# Designing a minibinder for a plant leucine-rich repeat protein

The starting design is a 66-residue minibinder modelled against a leucine-rich repeat-containing N-terminal plant-type domain-containing protein from Pentapetalae, possibly just one domain of it. All structures and effects here come from computation, not from experiment.

Target sequence: MTEDTNSFCLPKPGDCSPRVTTLLSISRSFGYPVKLAQNWKGNDPCTDWLGITCSNGNISVVNFAKMDLNGTISPDFSSLKSLQRLILANNNLIGTIPQELITLPALTELDVSNNKLYGKVPSFRDNVVINTNGNLDIGKDNSELTPEEEILKGHLVQQIWLHQILLLLAEKLLVE

Starting binder: GVFVIPVPKELKNEFVRKAYELAKKRGYKEVRMAYDPKVPKILFVVFEDDAEEFRKALEKILKELQ

Folding the sequences together gives this model.
């Protein structure tokens, strides 16, 4: 039994390819959604993996819009160096947009609209189209706040962040 | 369903082999497994009616390897 039909990446004892390992780590940040788990097979994500589009054999688009995703956006998306479009719109994602995403050299579109994200939006290159609309407490405009308003908002975001971290930890325990 | 079993790195290969043998004995058409190198555990994707019994048998196998 060494054929790949009975294992993602383990037709023999061994590790998944780096891209598959990265995508499974990303899926872990979402709690291993059943939609992805049902479809994702084998060791080549460019062959009919739900939400994954490749260009010249490299992952160029990740589109998980409207998949009822929970959890957080993994910083491991930054390991997908060919990624051009990251679309996570219309889910239930919490937490922040990872700073690591600014290192994606080919990124031209980030759509995280209509989630439950908060915190500062990282400083992406000017040619990246970013849609953060519909997220509670996403903060781009702190420079317009008075010192008193900045202190209060920081405190509230910190409390929300701690609460969301606790919920994320509880969700991870249920998966494990 | 989808479930995760913590497996020490040194036992990974033998455990995977035994998991494969068990799936074959149960007549499963598809069992998908992936190792997460950041955390010593194996993700299982098994859509069979007796997947919970399979998970419990895998945990017993792991205890016998330790």
């Amino acid at each position: 039994m060494t054929e790949d039909t009975n294992s993602f990446c383990l037709p023999k004892p061994g590790d998944c390819s780096p891209r598959v390992t990265t995508l499974l780590s990303i899926s872990r940040s979402f709690g291993y959604p059943v939609k992805l788990a049902q479809n994702w097979k084998g060791n080549d994500p460019c062959t009919d993996w739900l939400g994954i589009t490749c260009s010249n054999g490299n992952i160029s688009v990740v589109n998980f819009a409207k998949m009822d995703l929970n959890g957080t956006i993994s910083p491991d998306f930054s390991s997908l160096k060919s990624l051009q479009r990251l679309i996570l719109a219309n889910n239930n994602l919490i937490g922040t947009i990872p700073q690591e995403l600014i290192t994606l050299p080919a990124l031209t579109e980030l759509d995280v609209s209509n989630n439950k994200l908060y915190g500062k939006v990282p400083s992406f290159r000017d040619n990246v189209v970013i849609n953060t609309n519909g997220n509670l407490d996403i903060g781009k405009d702190n420079s317009e706040l008075t010192p008193e308003e900045e202190i209060l908002k920081g405190h509230l975001v910190q409390q929300i962040w701690l609460h969301q971290i606790l919920l994320l930890l509880a969700e991870k325990l249920l998966v494990e | 369903g989808v479930f995760v079993i913590p497996v020490p790195k040194e036992l990974k290969n033998e455990f995977v082999r035994k998991a494969y043998e068990l799936a074959k004995k149960r007549g499963y058409k598809e069992v998908r497994m992936a190792y997460d190198p950041k955390v010593p555990k194996i993700l299982f994707v098994v859509f069979e009616d007796d997947a919970e019994e399979f998970r419990k048998a895998l945990e017993k196998i792991l205890k016998e390897l330790q």

The binder's second strand lies along the target's N-terminal loop, with binder Met33 hydrogen-bonded to the backbone of target Phe8. Binder Arg32 reaches the backbone of target Ala37, Gln38 and Trp40, while the third strand sets Leu43 against target Tyr32 and Val45 against target Phe8 and Ala37. The first helix meets target Met1, Asn6 and Asp15.

Each variant is built on and compared with the template, the best design so far. Mutations always refer to the binder.

## The first helix and the patch around target Arg28

Is V16A positive, negative or null for predicted affinity?

Strongly positive. Binder Val16, in the first helix, only grazes target Leu10, whereas alanine nestles against both Leu10 and Pro11. Binder Tyr20 also gains target Pro11 and binder Leu43 gains target Leu24, though binder Phe47 loses target Val34. The smaller side chain probably lets the helix settle closer. V16A enters the template.

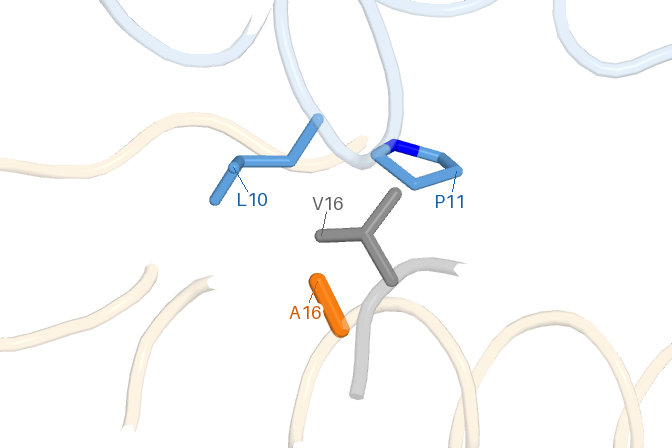
V16A beside target Leu10 and Pro11, with the old side chain gray, the new one orange and target residues blue. Throughout, dashed lines are the polar contacts of just the one model drawn; the text counts only contacts that most of the models share.

Would swapping the template for the V39T variant improve predicted binding?

No, it is a large setback. This loop position trades a faint contact with target Glu171 for an equally faint one with target Arg28. Binder Ala16 loses target Pro11, and binder Leu43 loses target Leu24. Replacing a methyl with a hydroxyl may unsettle the loop, but the local contacts explain little. Val39 stays.

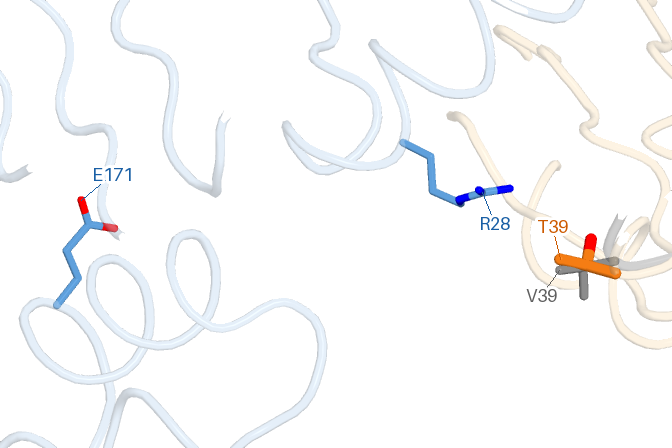
V39T with target Arg28 and Glu171.

How would binding shift if the binder took on A23R/K41R?

It is predicted to stay about the same. In the first helix, position 23 exchanges a marginal contact with target Met1 for one with target Asp4. In the third strand, arginine, like lysine, holds a positive charge near target Arg28, so any repulsion presumably remains. Binder Tyr20 loses its hydrogen bond to the backbone of target Glu3. The template is unchanged.

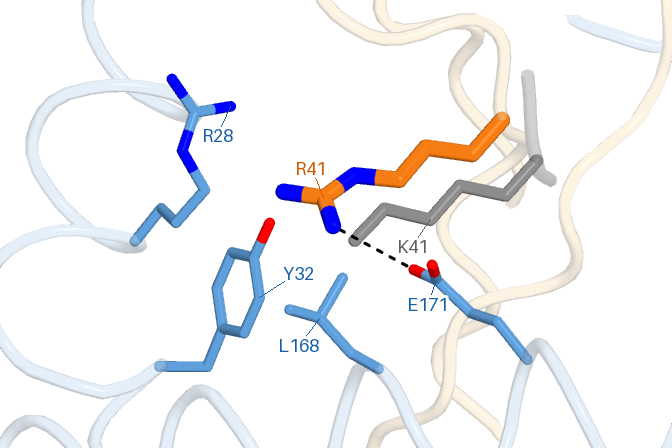
K41R among target Arg28, Tyr32, Leu168 and Glu171.

Would the A16F/K41E variant hurt the binder's grip?

Yes, the modelled grip weakens. Phenylalanine leaves target Leu10 and Pro11 for Pro13, and glutamate removes the like charge but only brushes target Arg28 and Tyr32. The binder moves, losing contacts that include the backbone bond between its Met33 and target Cys9. A ring too bulky for position 16 is a plausible cause, though the two effects cannot be separated. Neither mutation is kept.

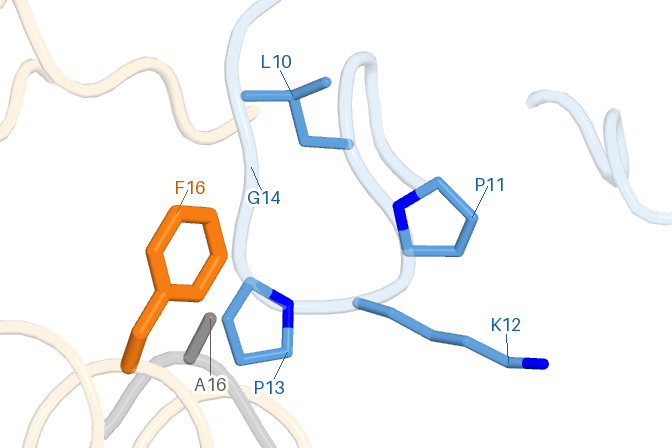
A16F beside the target stretch from Leu10 to Gly14.

For expected affinity, does K24Y rate as positive, negative or null?

Strongly negative. Binder Lys24, in the first helix, skims target Met1, while tyrosine finds no lasting partner. The binder repositions: its Phe47 regains target Val34, but its Ala16 leaves target Leu10 and Pro11, and its Tyr20 loses the bond to target Glu3. The ring apparently disturbs how the helix sits, so Lys24 remains.

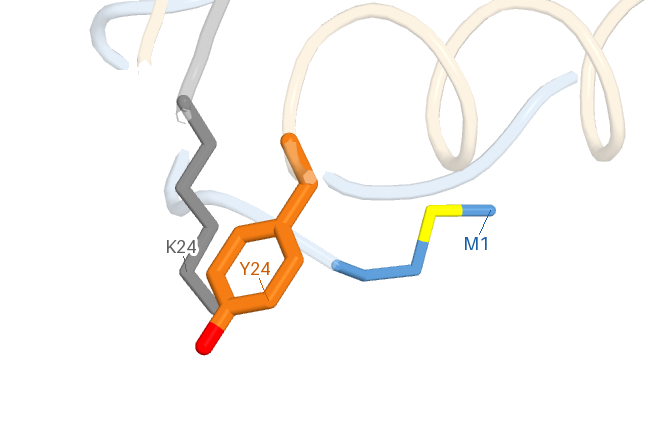
K24Y near target Met1.

## The binder's sheet and adjoining loops

Would the D36E/V45A variant improve on the template?

No, the predicted setback is large. In the second strand, Asp36 is by now only just in reach of target Arg28, while the longer glutamate forms a salt bridge with it and a hydrogen bond to target Tyr32. In the third strand, however, alanine scarcely reaches target Phe8 and Ala37, which valine covers. Binder Leu43 also loses target Leu24, and binder Tyr20 its bond to target Glu3. Lost hydrophobic packing may outweigh the polar gains. The pair is dropped.

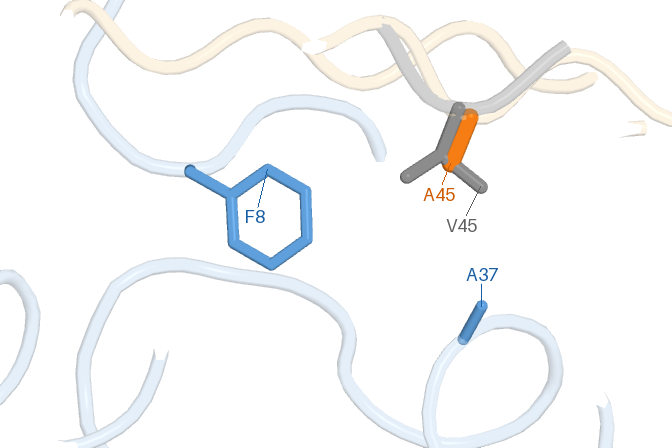
V45A facing target Phe8 and Ala37.

What would L43Y do to binding?

It is expected to weaken it greatly. Leucine and tyrosine at this third-strand position both rest against target Leu24 and Tyr32, so the contacts do not explain the result. Perhaps the larger, more polar ring fits the space poorly. Leu43 is retained.

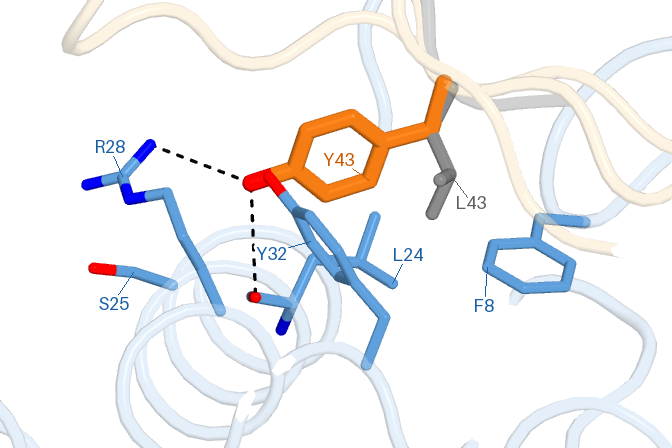
L43Y among target Phe8, Leu24, Ser25, Arg28 and Tyr32.

Would D36E/K41Q loosen the binder's hold?

No, it is predicted to tighten it greatly. Binder Glu36 again bridges to target Arg28, and both hydrogen-bonds to and leans against target Tyr32. Glutamine at binder position 41 removes the positive charge near Arg28 and adds its own hydrogen bond to Tyr32. Binder Val39 now rests against Arg28 too.

An acid paired with a neutral polar neighbour seems to suit this patch, although neither mutation is tested alone. The result also makes V45A the likelier culprit in the earlier pair. Both D36E and K41Q join the template.

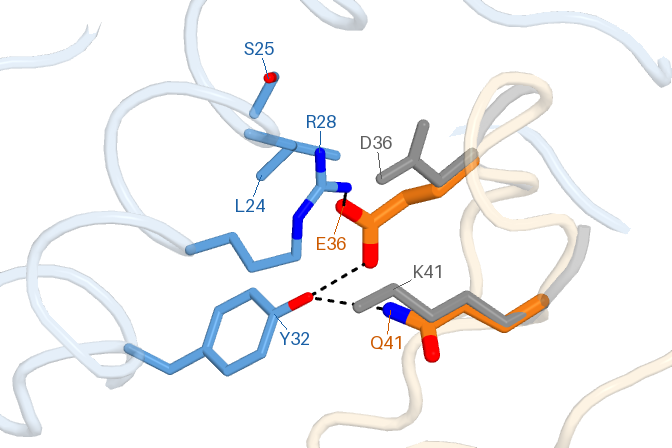
D36E/K41Q with target Leu24, Ser25, Arg28 and Tyr32, the old binder laid onto the new pose.

Is the computed effect of F47R on affinity positive, negative or null?

Strongly negative. From the loop after the third strand, binder Phe47 lies against target Ala37 and Gln38, whereas arginine makes no consistent contact. A flexible, charged side chain seems a poor substitute for the flat, nonpolar ring. Phe47 stays.

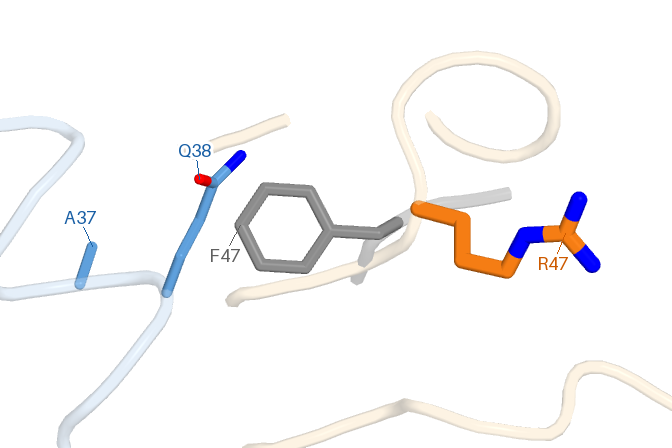
F47R next to target Ala37 and Gln38.

Would replacing the template with the E30H/R32V variant be an advance?

No, it is a major predicted setback, and the binder can no longer be placed reliably. In the template, the loop residue Glu30 touches target Asn6 and forms a salt bridge with target Lys41. Binder Arg32, in the second strand, lies along target Asn6, Ser7, Phe8 and Lys41 and bonds to the backbone of Ala37 and Trp40. Histidine lacks the negative charge, and valine lacks arginine's reach and hydrogen-bond donors, so either could be responsible. Neither is adopted.

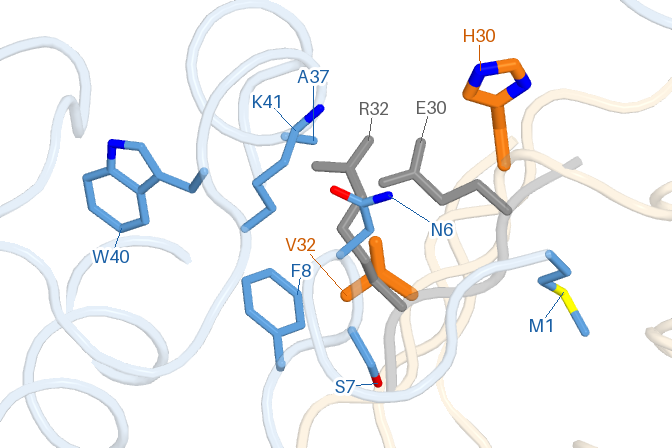
E30H/R32V laid onto the earlier design's pose, with target Asn6, Phe8, Ala37, Trp40 and Lys41 among the residues drawn.

## The first strand, helices and loops

How would binding respond to V2W/Y20L?

It would likely weaken sharply. In the first strand, tryptophan keeps valine's contact with target Tyr32 and adds a hydrogen bond to its backbone. In the first helix, leucine keeps target Pro11 but gives up tyrosine's contact with target Met1 and hydrogen bond to target Glu3. Those losses may matter, or tryptophan may be too bulky. The template stands.

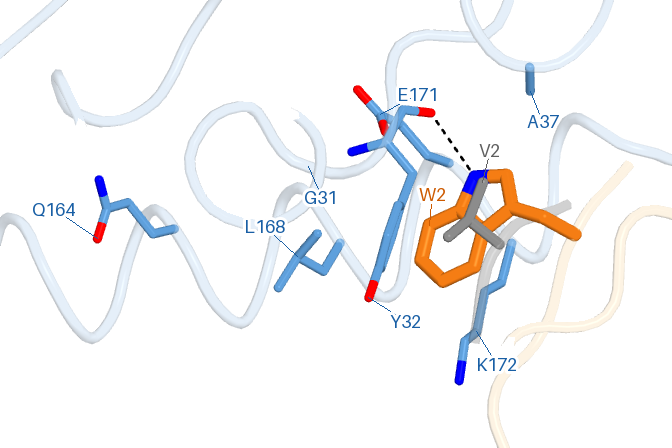
V2W with target Gly31, Tyr32, Ala37, Gln164, Leu168, Glu171 and Lys172.

Would the V31G/Q41L variant harm the binder's grip?

Yes, severely in the prediction, which yields no dependable binding arrangement. In the template, binder Val31 touches target Met1 from the loop before the second strand, and binder Gln41 hydrogen-bonds to target Tyr32. Glycine removes a side chain and may loosen the backbone, while leucine cannot form that bond. Either could contribute, and both are discarded.

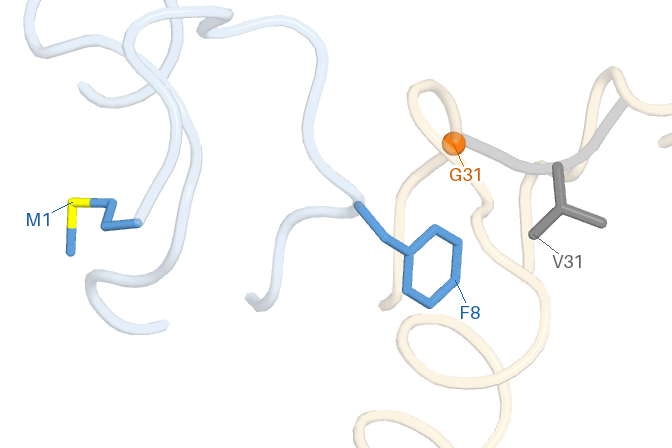
V31G near target Met1 and Phe8.

Should F3E/N13K count as positive, negative or null for modelled affinity?

Strongly negative. Position 3, in the first strand, does not engage the target with either residue, and lysine in the first helix loses asparagine's light touch on target Leu10 and Gly14. The binder slides, its Ala16 and Tyr20 reaching target Pro13 and its Val2 moving from target Tyr32 to Val34. Binder Ala16 loses target Leu10, and binder Lys12 loses its salt bridge to target Asp15. The cause may be indirect, such as Phe3 supporting the binder's own fold. Neither mutation is kept.

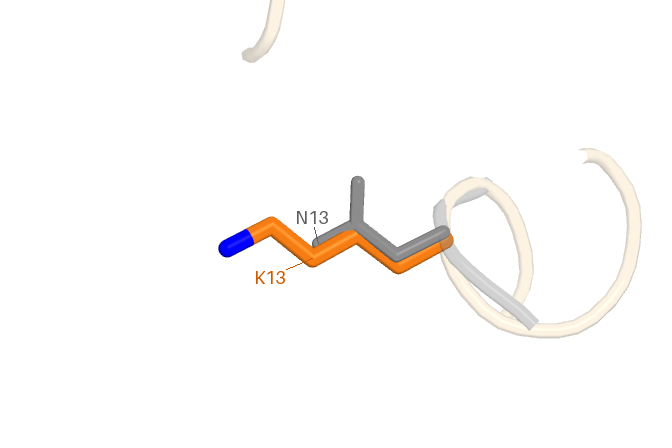
N13K with the old binder laid onto the new pose and no target residue close enough to be drawn.

Would the E52R variant do better than the template?

No, the predicted change is a lateral one. Neither glutamate nor arginine at this second-helix position keeps contact with the target, which probably explains why reversing the charge matters little. Binder Phe47 loses target Ala37 and Gln38 without evident cost, so the harm from F47R may involve more than those contacts. Glu52 remains.

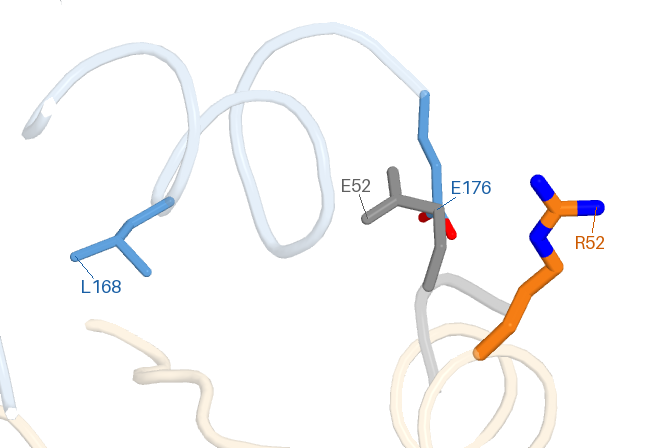
E52R with target Leu168 and Glu176.

Which way would G1A/P37Q move binding?

It is predicted to weaken. Position 1 stays clear of the target either way, and loop position 37 exchanges a glancing contact with target Thr21 for one with target Asp15. These contacts say little, though proline may help shape the loop beside binder Glu36. The pair is not retained.

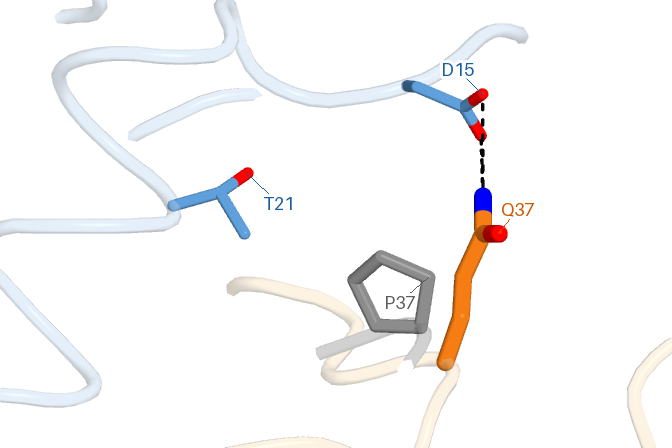
P37Q near target Asp15 and Thr21.

## What the target wants

The best design overall is V16A/D36E/K41Q, with a confidently modelled interface and far better predicted binding than the start.

Final binder: GVFVIPVPKELKNEFARKAYELAKKRGYKEVRMAYEPKVPQILFVVFEDDAEEFRKALEKILKELQ

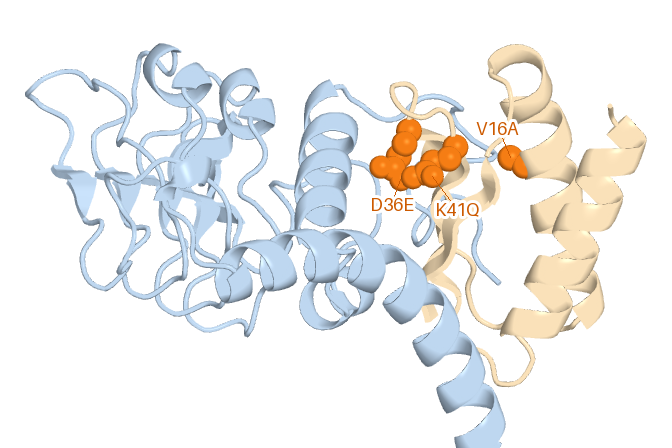
The final complex, with the target pale blue, the binder pale orange and the side chains that differ from the start as orange spheres.

The predictions favor a small side chain at binder position 16, against target Leu10 and Pro11. Facing target Arg28 and Tyr32, they favor glutamate at binder position 36 together with neutral, hydrogen-bonding glutamine at 41. Nonpolar binder residues suit the neighbouring surfaces: Val39 by target Arg28, Leu43 on target Leu24 and Tyr32, Val45 on target Phe8 and Ala37, and Phe47 by target Ala37 and Gln38.

They also favor preserving the binder stretch from Glu30 to Met33, which supplies a salt bridge and backbone hydrogen bonds, along with binder Tyr20 at the target's N-terminus, although the evidence there comes from paired mutations and modelled contacts.

Tyrosine at binder position 24 or 43, threonine at 39 and arginine at 47 are all disfavored, as probably are bulk at 16 and a smaller side chain at 45. Above all, the predictions favor keeping the helix and sheet seated together, since a new hydrogen bond or salt bridge does not by itself ensure a better design.